The target was ORF006 from Betabaculovirus, with the sequence: MSTIAEPSVALDCHEQEIWTRICEMFTYLSRVDDMDEEQWRMIKVLSDGFIALMETSNKSQVLNVLYDLLYKYVERSQNYNDII

The starting nanobody, numbered sequentially rather than by an antibody scheme, was: QVQLVESGGGLVQAGGSLRLSCAVSGRTSSRYDVGWFRQAPGKEREFVAGIGRPDGDTYVADSAKGRFTISRDNAKNSVYLQMDSLKPEDTALYYCAAGNFFNRIWPYLPGAVAYWGQGTQVTVSS

All structures and statements about binding came from computed predictions, not measurements.

## Mutant 1

The R53P, Y108V and V113Q mutant was predicted to bind less well than the starting design, which remained the parent sequence. In CDR2, R53 had formed a salt bridge with target E37 and rested against W40. In CDR3, Y108 had covered target I51 and M54 and hydrogen-bonded to E55, while the V113 backbone had bonded to target R31. The replacements only grazed the target, and the nanobody adopted a different pose.

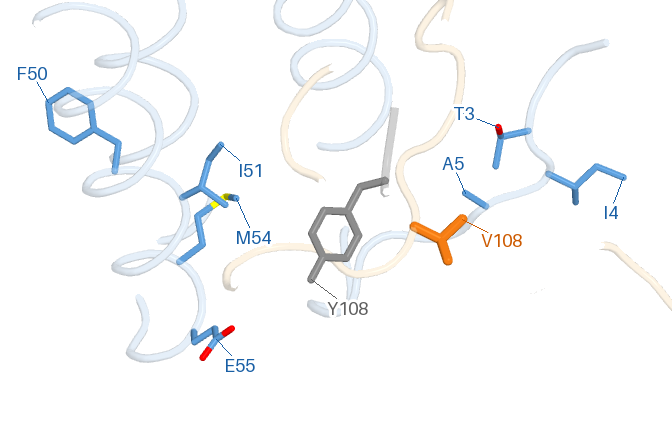
Y108V is shown near target I51, M54 and E55, with the old side chain gray, the new one orange and target residues blue. Each close-up shows one of several predicted models, with close polar atoms joined by dashes; the discussion ignores those that don't recur across predictions.

## Mutant 2

A112P pointed to a large loss of predicted affinity and was discarded. The backbone of A112, in CDR3, had hydrogen-bonded to target S30, whereas the mutant could not be placed reliably. Proline lacks an amide hydrogen and restricts the backbone, either of which might have disturbed this contact.

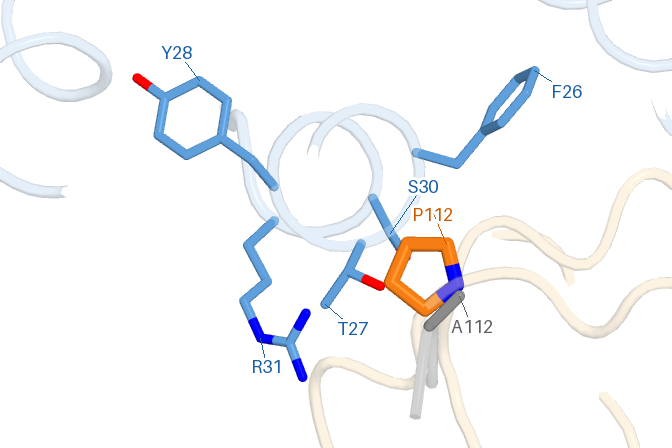
A112P is overlaid on the parent pose beside target F26, T27, S30 and R31.

## Mutant 3

Taken together, R31L, F101L and F102T were a severe predicted setback. Binder R31, in CDR1, had bonded to the backbone of target M35. In CDR3, F101 had lain against target L29, M35, W40 and I43, and F102 against F26, L29, S30, I43 and S47. No dependable pose emerged, perhaps because smaller side chains covered this largely nonpolar surface poorly.

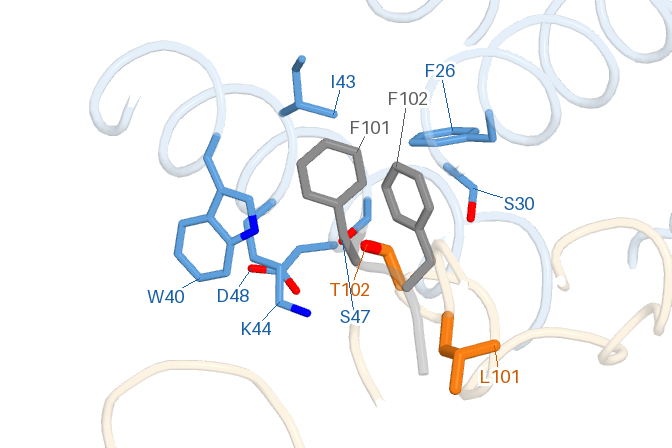
F101L and F102T are superimposed on the parent pose near target F26, W40, I43 and S47.

## Mutant 4

With R53Y, F102L and I105Y, predicted binding weakened. The mutations removed the charge that had paired with target E37, shrank the side chain beside target I43, and put a larger, more polar group where I105 of CDR3 had met target F26, F50 and I51. The resulting pose was too uncertain to show which mattered.

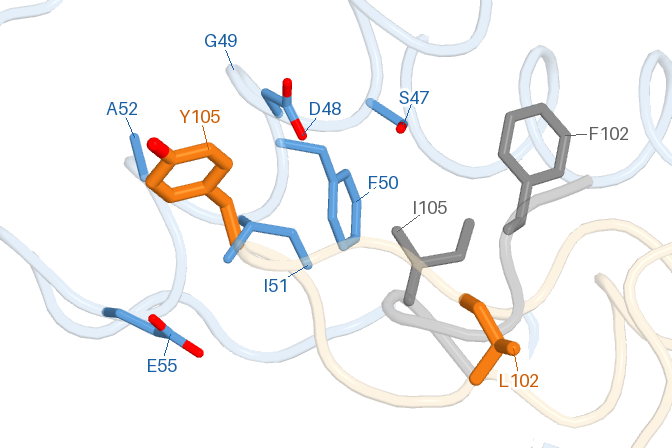
I105Y and F102L are laid over the parent pose near target S47, F50 and I51.

## Mutant 5

Evaluation of N100S, L109S and G111L, all in CDR3, returned a large predicted loss. N100 had hydrogen-bonded to the target backbone at L29, S30 and V32, and L109 had nestled among target T3, I4, C23 and F50. The G111 backbone had bonded to target S2 and R31. Polar and hydrophobic anchors were thus altered together, and no reliable complex was obtained.

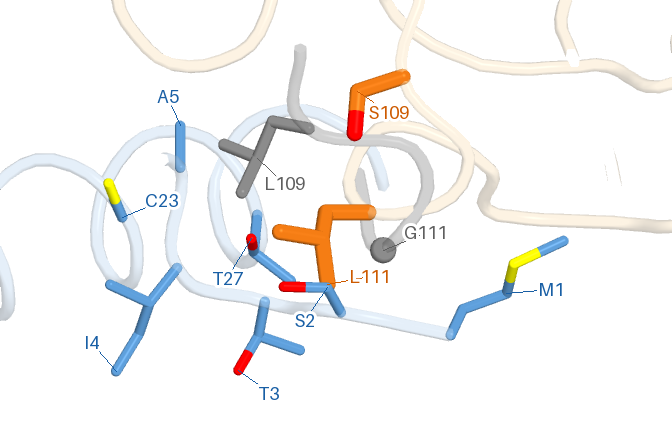
G111L and L109S are overlaid on the parent pose near target S2, T3, I4 and C23.

## Mutant 6

The A114R mutant was predicted to bind better and became the parent sequence. This CDR3 alanine had only brushed target S30 and R31. Arginine lay along target R31, hydrogen-bonded to its backbone and formed a salt bridge with D33. Its reach and charge apparently outweighed the loss of CDR1 hydrogen bonds from binder R31 and Y32 to target M35 and D33, respectively.

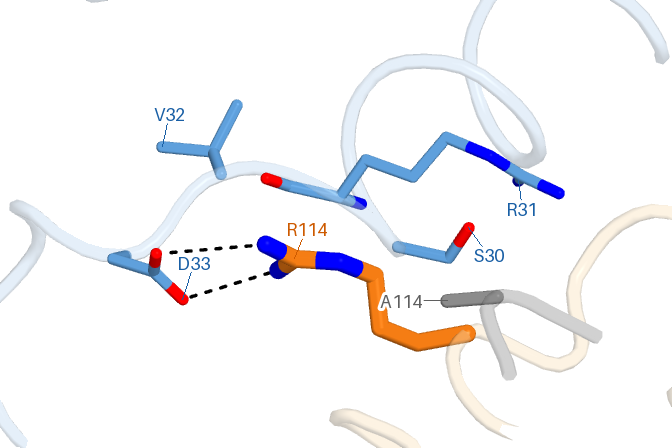
A114R is shown with target S30, R31, V32 and D33.

## Mutant 7

G111A signalled a steep fall in predicted affinity, and the mutant was set aside. The glycine backbone had bonded to target R31, but with alanine no trustworthy pose was found. The added methyl group may have been hard to accommodate in this version of the loop, although the contacts did not establish a cause.

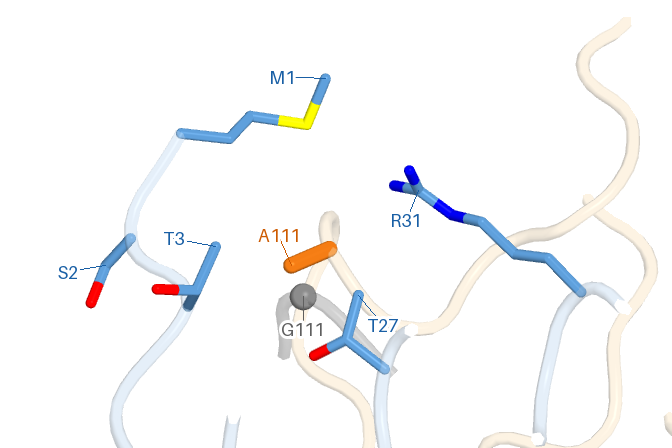
G111A is shown among target M1, S2, T3, T27 and R31.

## Mutant 8

N100L amounted to a major setback in modelled binding. The asparagine had hydrogen-bonded to the backbone of target L29, S30 and V32, at the end of a helix. Leucine is similar in size but its side chain cannot form such bonds, which plausibly explained why the mutant lacked a convincing pose.

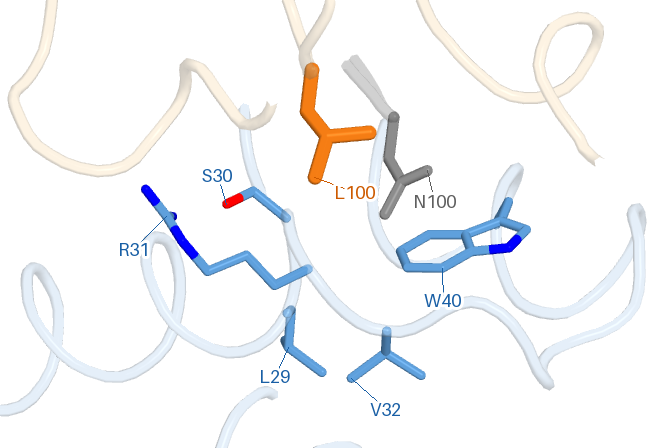
N100L is superimposed on the parent pose beside target L29, S30, V32 and W40.

## Mutant 9

With F101T, I105L and R114D, predicted binding weakened sharply. T101 lost the ring's contacts with target W40 and I43, and D114 lost those with target R31 and D33, whose negative charge it now shared. L105 kept the isoleucine's partners, making it a less likely cause. The pose shifted, breaking the salt bridge from binder R53 to target E37, and a new one from binder R104 to target D48 evidently did not compensate.

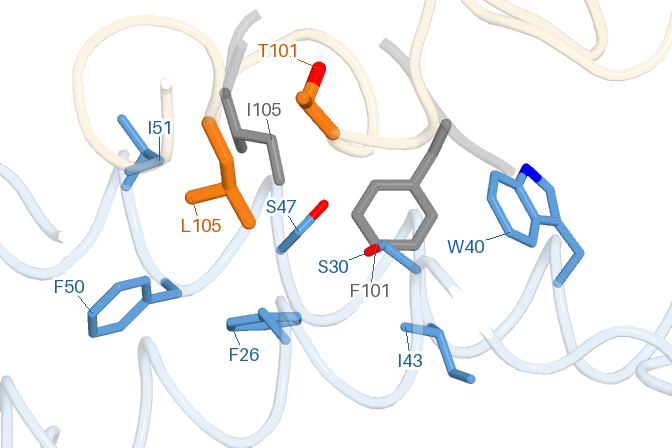
I105L and F101T are shown with target F26, W40, I43, F50 and I51.

## Mutant 10

For F102N, N103V and G111A, the computed verdict was a gain, and all three entered the parent sequence. F102 had no longer held a stable contact in the A114R background, whereas N102 hydrogen-bonded to target S47 and D48. Position 103 stayed off the target, and A111 kept the backbone bond to target R31 while adding contact with T3. Nearby, binder F101 gained target S47 and binder I105 lost target F26. Because G111A alone had fared so poorly, its effect appeared to depend on the accompanying mutations.

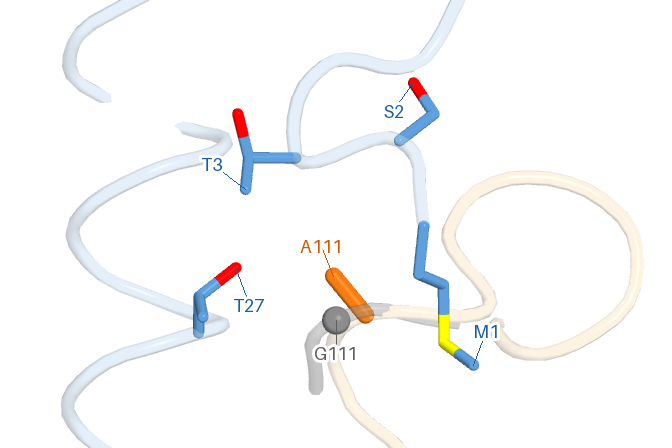
G111A is shown beside target M1, S2, T3 and T27.

## Mutant 11

The R104D, I105L and P107Q mutant was expected to bind more strongly and became the parent sequence. L105 retained target F50 and I51 and exchanged S47 for F26. D104 still touched target I51 but brought a like charge near D48, while Q107, like the proline, made no lasting contact. Binder P110 gained contact with target S2, and A111 formed a backbone hydrogen bond to it. The loop may have seated better overall, but no single mutation could be credited.

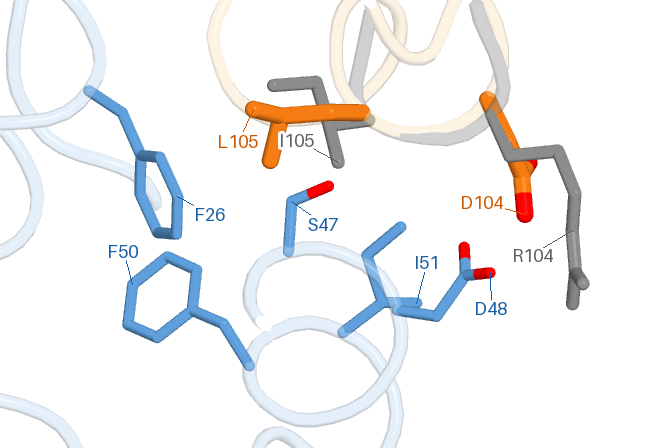
I105L and R104D are shown with target F26, D48, F50 and I51.

## Mutant 12

G52T indicated little change in predicted affinity and was not retained. Neither glycine nor threonine at this CDR2 position engaged the target consistently, in keeping with a site outside the interface.

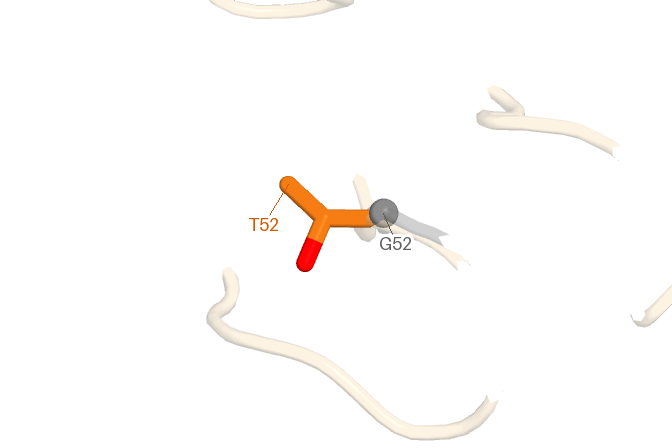
G52T is shown with no target residue near enough to draw.

## Mutant 13

N102V represented a large predicted setback. Valine still lay against target K44 and S47 but could not reproduce the asparagine's hydrogen bonds to S47 and D48, suggesting that these polar contacts mattered. Binder L105, L109 and P110 also lost contact with target I51, T3 and S2, respectively, although Y108 regained its bond to target E55.

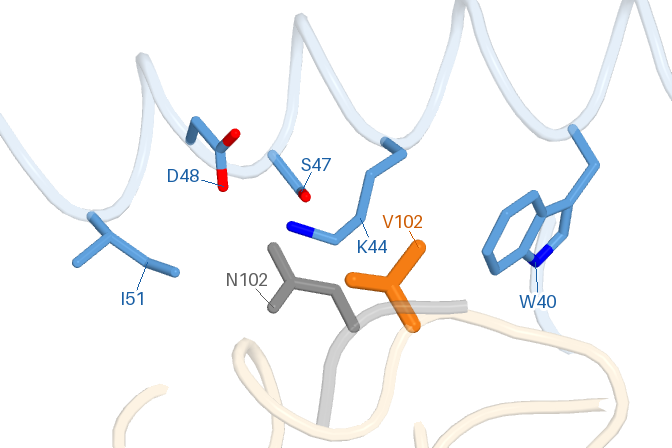
N102V is shown near target K44, S47 and D48.

## Mutant 14

With N100Q, N102Q and R114N, modelled binding declined greatly. Q100 kept the bond to the target V32 backbone and added one to S30, while Q102 kept its bond to target D48 but lost that to S47. N114 traded the salt bridge with target D33 for a bond to the S30 backbone, and binder L109 moved from target T3 and I4 toward F26. Polarity alone thus seemed insufficient when length or charge changed.

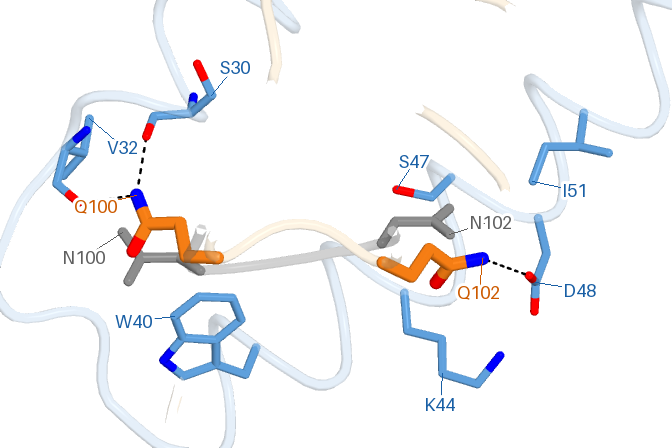
N100Q and N102Q are shown with target S30, V32, W40, S47 and D48.

## Mutant 15

Assessment of N100W, D104Y and Y108V gave a heavy predicted loss. W100 kept target V32 and W40 and added S30 and D33, and Y104 stayed on target I51 without the like charge near D48. V108 retained target M54 but exchanged I51 for A5, while binder R31 gained bonds to target M35 and E37. These mostly favorable-looking contacts did not account for the result.

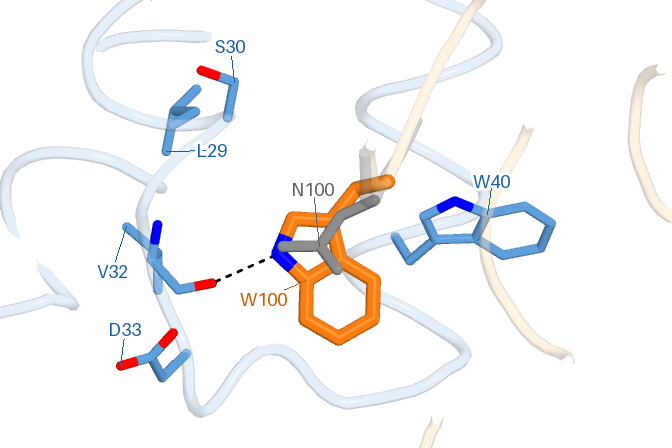
N100W is shown among target S30, V32, D33 and W40.

## Mutant 16

The A112V mutant was predicted to bind far less well. Valine preserved the backbone bond to target S30, added one to R31 and pressed against F26 and S30. However, binder F101 lost target S47 and binder P110 lost target S2. The branched side chain may have nudged the loop outward, consistent with the earlier intolerance of proline here.

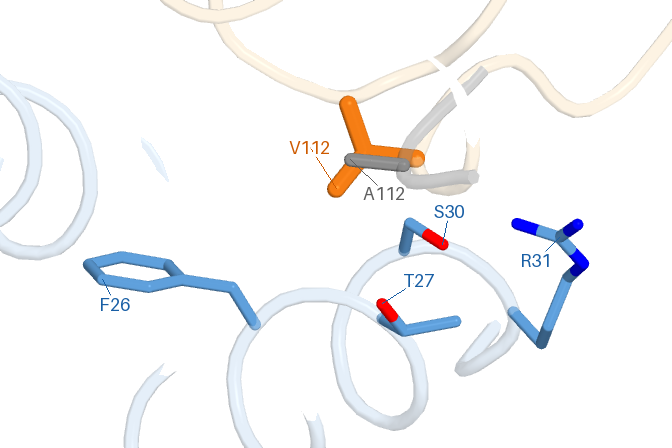
A112V is shown beside target F26, T27, S30 and R31.

## Mutant 17

N100F, A112Q and V113W pointed to a pronounced drop in predicted affinity. N100 had bonded to the target V32 backbone, and the backbones of A112 and V113 to target S30 and R31. The mutant could not be positioned with confidence, possibly because bulkier side chains prevented the close approach these bonds required.

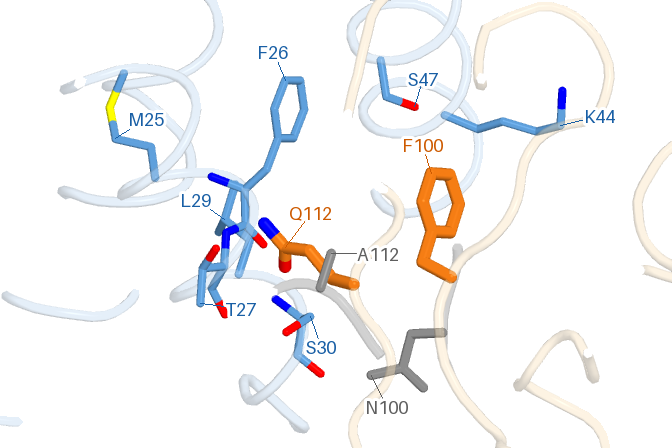
N100F and A112Q are laid over the parent pose near target F26, T27, L29 and S30.

## The final design and the target's preferences

Mutant 11 was the best design, with predicted binding far better than at the start. It carried F102N, N103V, R104D, I105L, P107Q, G111A and A114R, and its interface was modelled with confidence.

Its sequence was: QVQLVESGGGLVQAGGSLRLSCAVSGRTSSRYDVGWFRQAPGKEREFVAGIGRPDGDTYVADSAKGRFTISRDNAKNSVYLQMDSLKPEDTALYYCAAGNFNVDLWQYLPAAVRYWGQGTQVTVSS

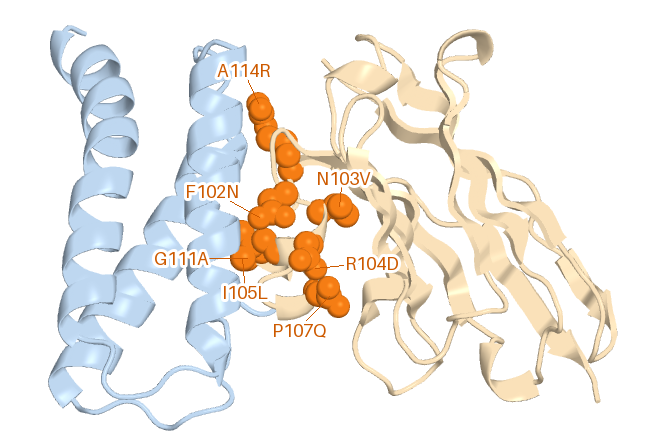
The final complex is shown with the target pale blue, the binder pale orange and side chains differing from the start as orange spheres.

The predictions favored an interface carried by CDR3, supported by binder R53 opposite target E37 and by framework R45 and W116 against target M1. Its hydrophobic part comprised an aromatic F101 among target F26, L29, W40 and I43, an aliphatic residue at 105 against target F50 and I51, Y108 over target I51 and M54, and L109 beside target T3, I4 and C23. Mutants that shrank F101, Y108 or L109 all fared worse, although each carried other mutations too.

Around this core, the preferred binder residues were asparagine at 100 for the target backbone near V32, asparagine at 102 for target S47 and D48, and arginine at 114 for target D33. Binder residues 111 to 113 bonded through their backbone to target S2, S30 and R31, with alanine favored at 112 and glycine or alanine at 111, depending on the rest of the loop. The predictions argued against adding bulk or proline at 112, replacing either asparagine with an aliphatic side chain and, less directly, giving up the positive charges at 53 and 114.